# A nanobody against the helical face of an Hpt domain

A phenylalanine sits on the helical face of this target, its ring offering a greasy patch among charged side chains and small serines. The target is an Hpt domain-containing protein from Cryobacterium, possibly just one domain of it, and the binder is a nanobody.

Target: MSSLVDPATLQRLRRDLGGDVAIQNRFVNDFLDLWHNRELRLCRALATADLEDADIVLLSIRSSSQMLGAVRLENTAGLLHRTLKDQDLPGCRQQLPRLAAVATDTCLALSRYIAR

Starting nanobody: QVQLQESGGGLVQAGGSLRLSCTVSGRIDDSAAVGWFRQAAGKGREFVAAMIWRLGITYHTDSVKGRFTISKDSAKNTMYLQMNSLKPEDTAVYYCAHRVDYGLDDPESKYRNWGQGTQVTVSS

Numbering is sequential along each chain, with no antibody scheme. Every structure and every change in binding here is computed, and none is confirmed by measurement. Each trial edits the best nanobody so far, called the template, and is compared with it.

## CDR3 and the surface around target Ser63

Introduced together, tyrosine 102 to glutamate and glycine 103 to tyrosine give a predicted affinity that is severely compromised. In the template, Tyr102 lies against target Phe27 and Met67, and Gly103 grazes Met67. The variant cannot be placed reliably. A charge on that nonpolar patch or added bulk in the loop could each be responsible.

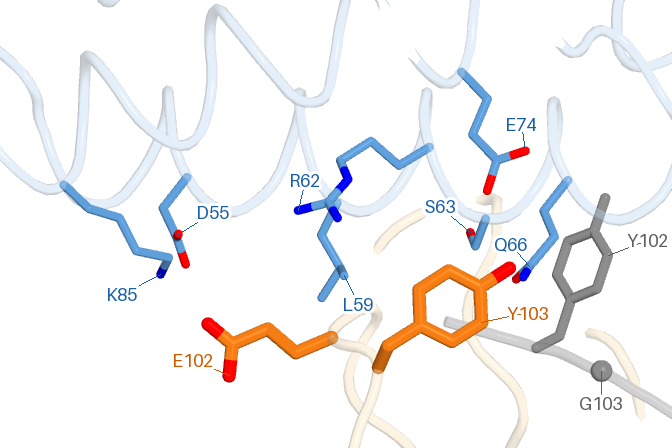
Tyrosine 102 to glutamate and glycine 103 to tyrosine, laid onto the earlier pose near target Leu59, Arg62 and Ser63, with old side chains gray, new ones orange and target residues blue. In every panel, a dashed line is a polar contact in that particular model; the text counts only contacts that most of the models share.

The aspartate 101 to glycine edit greatly boosts predicted affinity and gives a new template. The aspartate rests on target Ser63, whereas glycine only brushes Ser60 and Ser63, and binder Asp29 gains a hydrogen bond to target Ser60. Perhaps the aspartate fits awkwardly and its removal lets the loops settle.

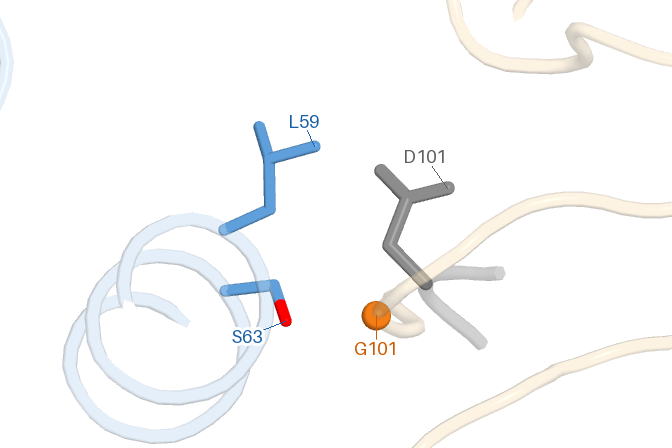
Aspartate 101 to glycine, with target Leu59 and Ser63.

With glycine 101 to glutamate, the modelled complex is likely no different in strength, so glycine stays. Glutamate reaches target Leu59 and Ser63, and binder Asp30 gains a salt bridge to target Arg41, but binder Asp29 loses target Ile56 and Ser60. These and other shifts seem to cancel. Since glutamate is tolerated, charge alone is unlikely to explain the trouble with aspartate.

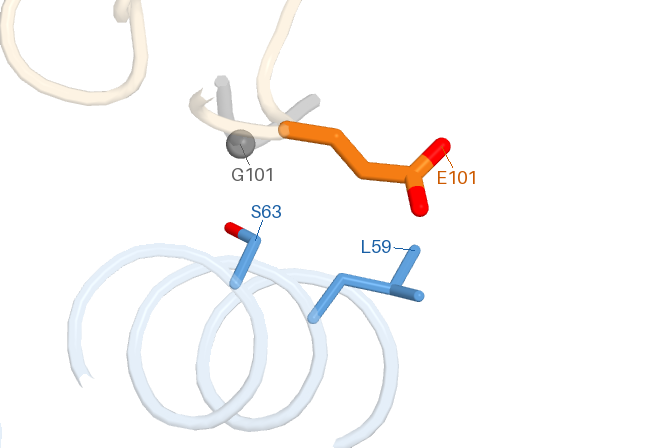
Glycine 101 to glutamate, with target Leu59 and Ser63.

Tyrosine 102 to phenylalanine with leucine 104 to isoleucine is flagged as a possible large loss of predicted affinity. In the template, Tyr102 covers target Phe27 and Met67 and makes a backbone hydrogen bond with Ser63, while Leu104 touches target Leu17 and Met67. No dependable pose remains. Either the missing hydroxyl or the shifted branch may matter, conservative as both look.

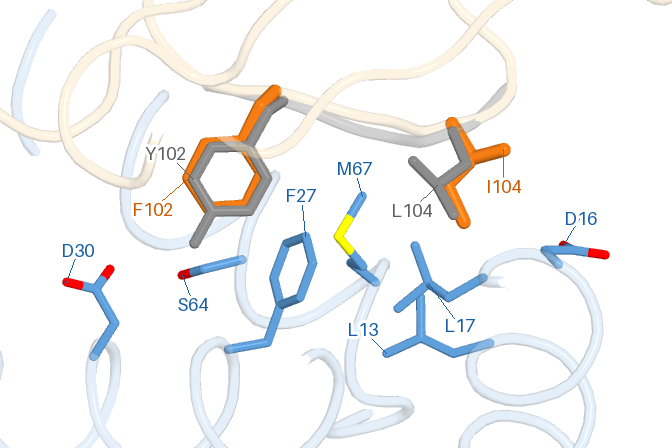
Tyrosine 102 to phenylalanine and leucine 104 to isoleucine, with target Leu17, Phe27 and Met67.

The arginine 99 to threonine variant is predicted to bind much less strongly. Arg99 only skims target Ser63, yet without it the docking becomes uncertain. So faint a contact does not explain the loss.

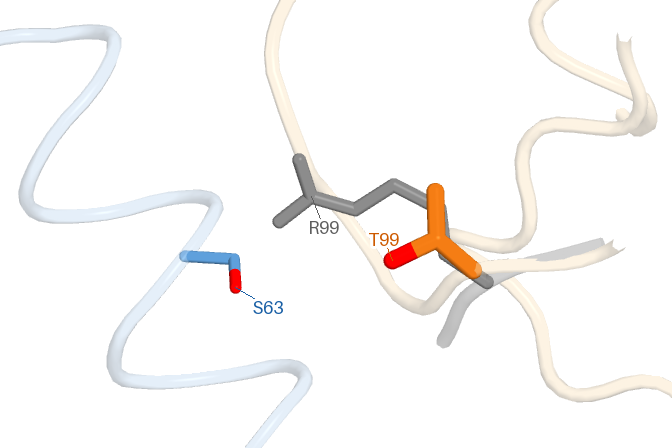
Arginine 99 to threonine, with target Ser63.

Against the template, arginine 99 to glutamine is computed to be weaker. Glutamine makes no lasting contact. Binder Tyr102 picks up target Asp30 and Ser64, but binder Asp29 loses its bond to target Ser60. Both replacements suggest that Arg99 acts indirectly, perhaps by shaping CDR3.

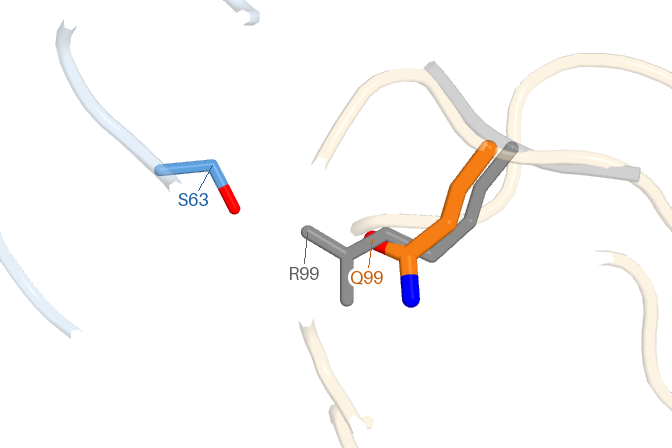
Arginine 99 to glutamine, with target Ser63.

## CDR2 on target Phe27, and the contacts around it

Introducing leucine 55 to aspartate with isoleucine 57 to valine badly compromises predicted affinity. Leu55 lies on target Phe27 and Asp30 and makes a backbone hydrogen bond with Arg26, while Ile57 touches target Arg26 and Phe27. The variant finds no convincing pose. A carboxylate would plausibly suit neither the target's ring nor its neighboring acid.

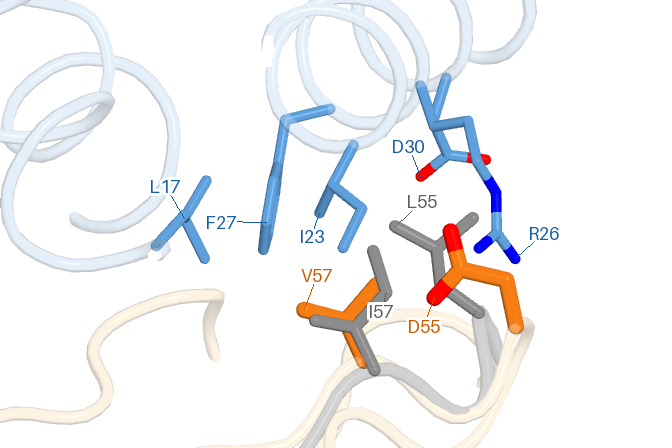
Leucine 55 to aspartate and isoleucine 57 to valine, laid onto the earlier pose near target Arg26, Phe27 and Asp30.

Aspartate 29 to glycine with arginine 112 to lysine sharply reduces expected affinity. Asp29 forms a salt bridge with target Arg41, leans on Ile56 and hydrogen bonds to Ser60. Arg112 pairs with target Asp55, though it also sits near target Lys85. The complex becomes ill-defined. Glycine gives up the whole acidic side chain and lysine alters the reach of a charge, so either could contribute.

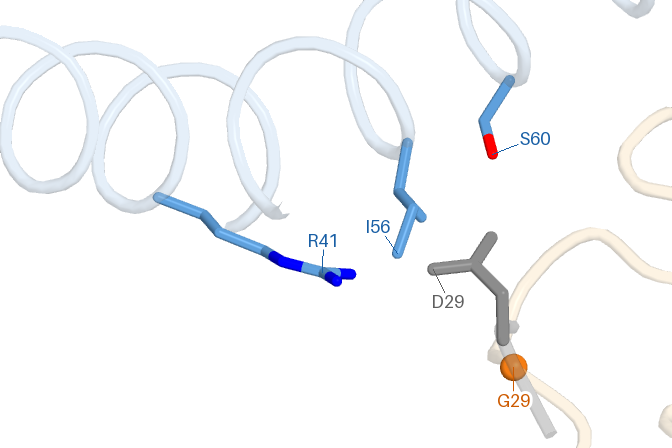
Aspartate 29 to glycine, laid onto the earlier pose near target Arg41, Ile56 and Ser60.

The modelled complex bearing isoleucine 57 to valine alone is likely tighter, and this variant becomes the template. Valine keeps target Phe27 and lets go of Arg26, which does not obviously explain a gain. The result does point to aspartate at binder position 55 as the problem in the earlier pair.

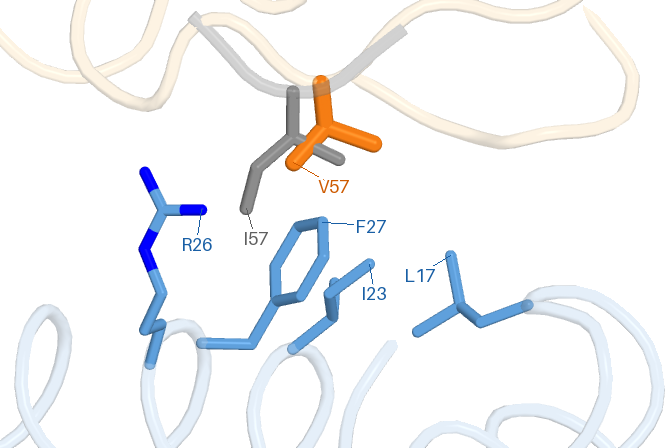
Isoleucine 57 to valine, with target Arg26 and Phe27.

The prediction flags leucine 55 to methionine with leucine 104 to histidine as a possible steep drop in affinity. Met55 preserves the leucine's contacts and adds packing against target Arg26. His104 keeps target Met67 but loses Asp16. A polar ring may suit the methionine poorly, although the edits are not separated.

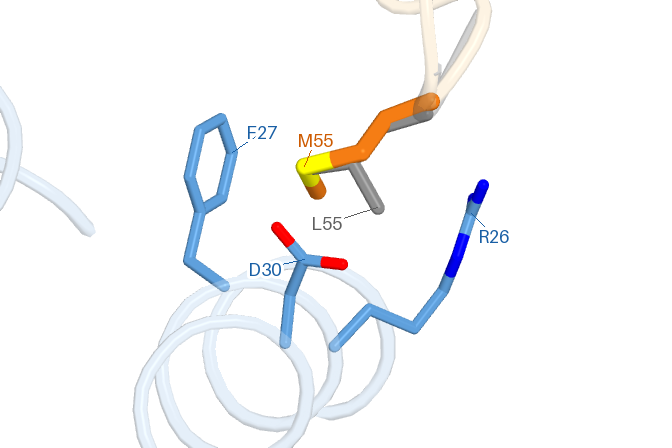
Leucine 55 to methionine, with target Arg26, Phe27 and Asp30.

The variant combining tyrosine 102 to serine and arginine 112 to valine probably binds far less strongly, by the prediction. Serine cannot cover target Phe27, Ser64 and Met67 as the ring does, and valine cannot form the salt bridge with target Asp55. No trustworthy pose emerges, and either loss might suffice.

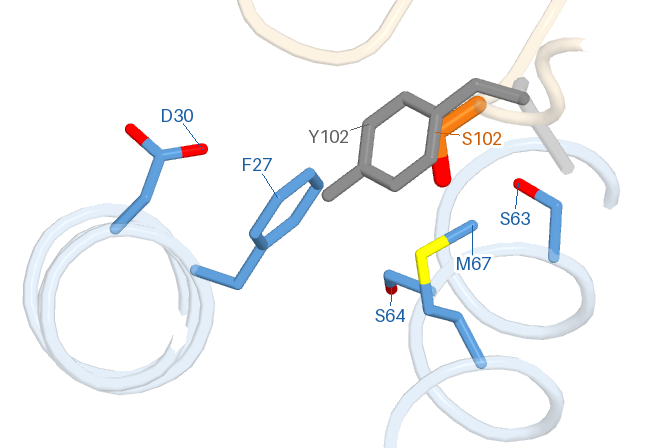
Tyrosine 102 to serine, laid onto the earlier pose near target Phe27, Ser64 and Met67.

## CDR1 near target Ser60, with its partner loops

Against the template, serine 31 to threonine with leucine 104 to phenylalanine is predicted to be stronger, and both edits carry forward. Like serine, Thr31 hydrogen bonds to target Arg38 and rests on Ser60. Phe104 retains target Asp16 and Met67 and also reaches Leu13. Wider hydrophobic coverage is a reasonable explanation, but neither edit is tested alone.

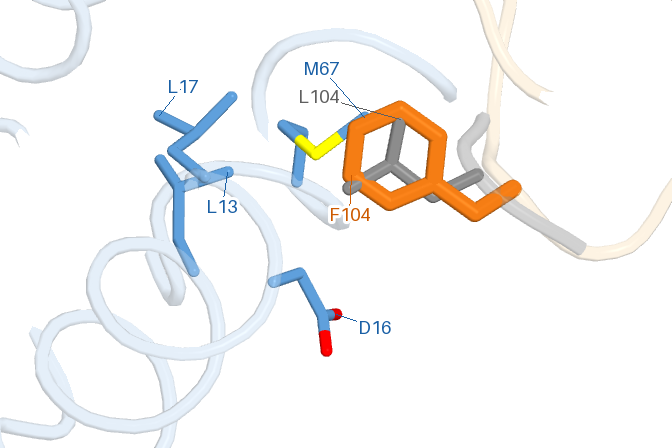
Leucine 104 to phenylalanine, with target Leu13, Asp16, Leu17 and Met67.

Introduced together, threonine 31 to leucine and alanine 33 to valine leave predicted affinity heavily compromised. Leu31 loses the threonine's hold on target Arg38 and Ser60, and position 33 has no stable contact before or after. CDR1 rearranges its pairings: binder Asp29 gives up target Arg41 and Ser60, while binder Asp30 takes over Arg41.

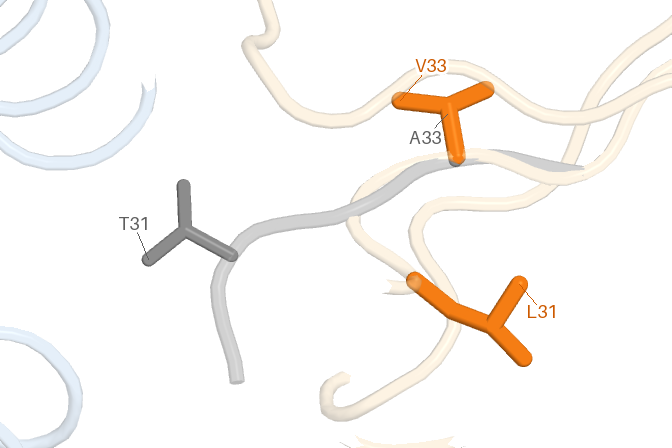
Threonine 31 to leucine and alanine 33 to valine, with the old binder laid onto the new pose and no target residue near enough to draw.

Threonine 31 to leucine by itself also cuts predicted affinity severely. Leucine again fails to engage the target, and binder Asp29 again loses its bond to target Ser60. This edit is thus enough for a large loss, presumably because a bulkier side chain without a hydroxyl misfits this polar spot.

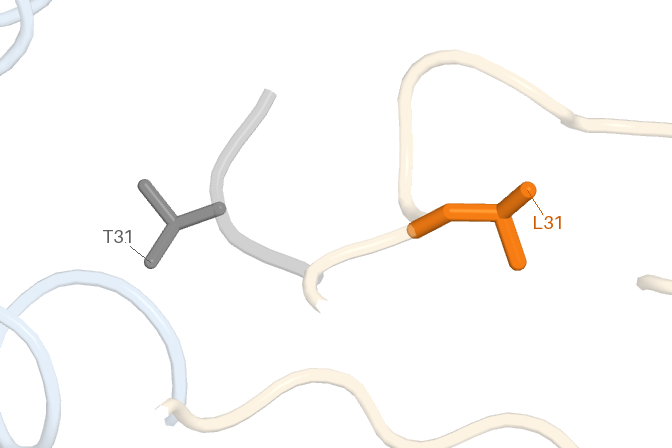
Threonine 31 to leucine, with the old binder laid onto the new pose and no target residue near enough to draw.

The complex bearing aspartate 29 to glutamine and isoleucine 52 to tryptophan is expected to be much looser. Gln29 keeps target Ile56, but trades the Arg41 salt bridge for a neutral hydrogen bond and loses Ser60. Trp52 extends from target Phe27 to Met67, while binder Tyr102 loses target Ser64. Lost charge pairing, crowding by the indole, or both may be at work.

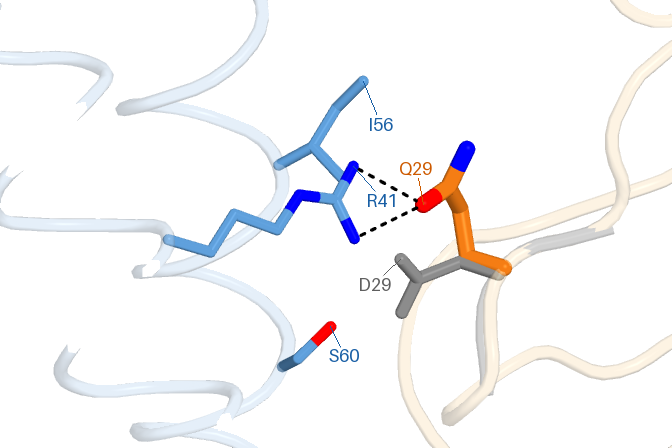
Aspartate 29 to glutamine, with target Arg41, Ile56 and Ser60.

Isoleucine 28 to leucine with leucine 55 to tyrosine is flagged as a possible gain in predicted affinity, and the pair enters the template. Position 28 makes no persistent contact either way. Tyr55 lies across target Arg26, Phe27 and Asp30, exchanging the backbone bond with Arg26 for a hydrogen bond to that aspartate. Binder Val57 moves from target Phe27 to Leu17, binder Ile52 leaves Phe27, and binder Thr31 switches its hydrogen bond from target Arg38 to Ser60. A ring with a hydroxyl seems suited to this mixed surface, though Leu28 could contribute indirectly.

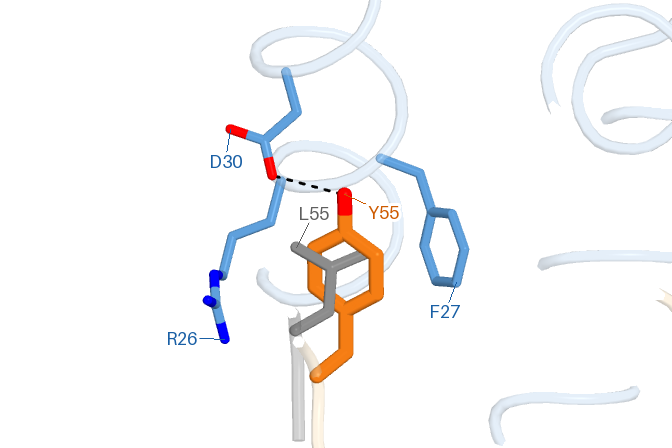
Leucine 55 to tyrosine, with target Arg26, Phe27 and Asp30.

The variant with valine 57 to phenylalanine and tyrosine 102 to alanine is predicted to bind far more weakly. Phe57 adds target Ile23 to its Leu17 contact. Ala102, however, gives up target Phe27, Ser63 and Ser64 and scarcely reaches Met67, which binder Phe104 also loses. Removing the tyrosine ring is the likelier cause, though it is not isolated.

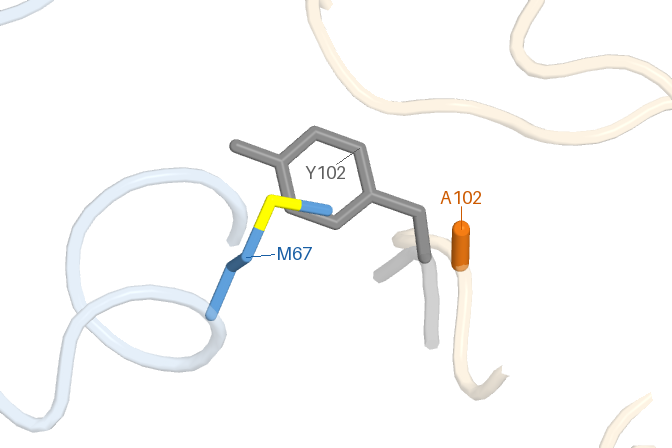
Tyrosine 102 to alanine near target Met67, with the old binder laid onto the new pose.

Against the template, threonine 31 to aspartate is computed to be much weaker. Asp31 gains a salt bridge with target Arg38 and still touches Ser60, but no longer hydrogen bonds to it. Binder Asp29 loses its Ser60 bond too, and binder Tyr102 loses packing on target Ser63 and Ser64. The new ion pair apparently cannot pay for the disturbance.

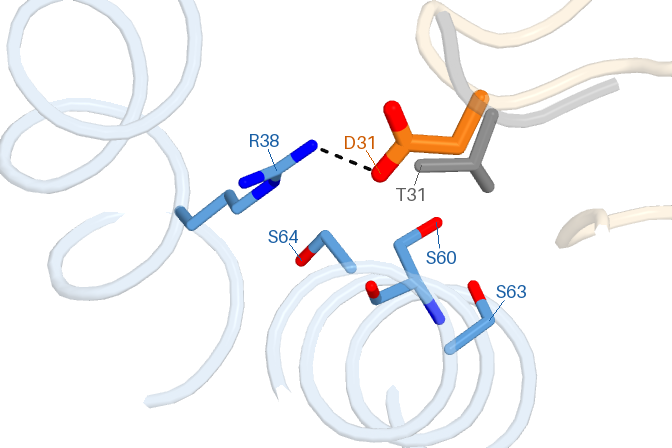
Threonine 31 to aspartate, with target Arg38, Ser60, Ser63 and Ser64.

## The whole interface

The best design carries Leu28, Thr31, Tyr55, Val57, Gly101 and Phe104. It is predicted to bind far more strongly than the starting nanobody, with a confidently modelled interface.

Final nanobody: QVQLQESGGGLVQAGGSLRLSCTVSGRLDDTAAVGWFRQAAGKGREFVAAMIWRYGVTYHTDSVKGRFTISKDSAKNTMYLQMNSLKPEDTAVYYCAHRVGYGFDDPESKYRNWGQGTQVTVSS

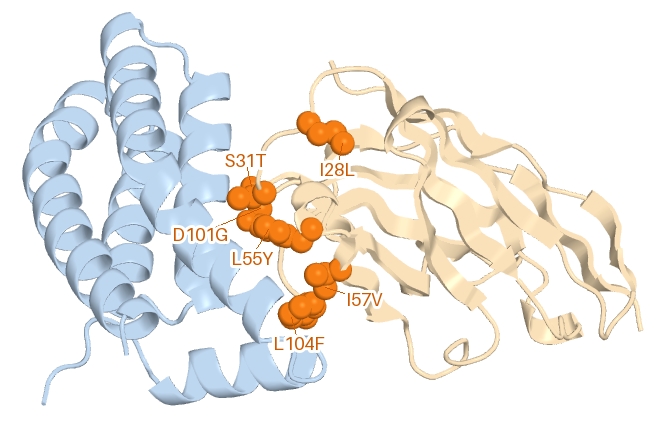
The final complex, with the target pale blue, the binder pale orange and side chains that differ from the start as orange spheres.

The predictions favor aromatic cover over target Phe27 and Met67, supplied by binder Tyr55, Tyr102 and Phe104. Every variant lacking Tyr102 fares much worse, although each carries a second edit. Around this core, they favor acidic binder Asp29 facing target Arg41 and Ser60, and a small hydroxyl side chain at binder position 31. Binder Arg112 pairs with target Asp55, and binder Arg54 with target Asp30.

Elsewhere in the binder, the predictions prefer valine to isoleucine at 57, glycine or glutamate to aspartate at 101, and arginine at 99 despite its minimal contact. They argue against leucine or aspartate at 31, and probably against an acid at 55. On this surface, a new contact appears to be worth little if it disturbs those already made around target Ser60 and Phe27.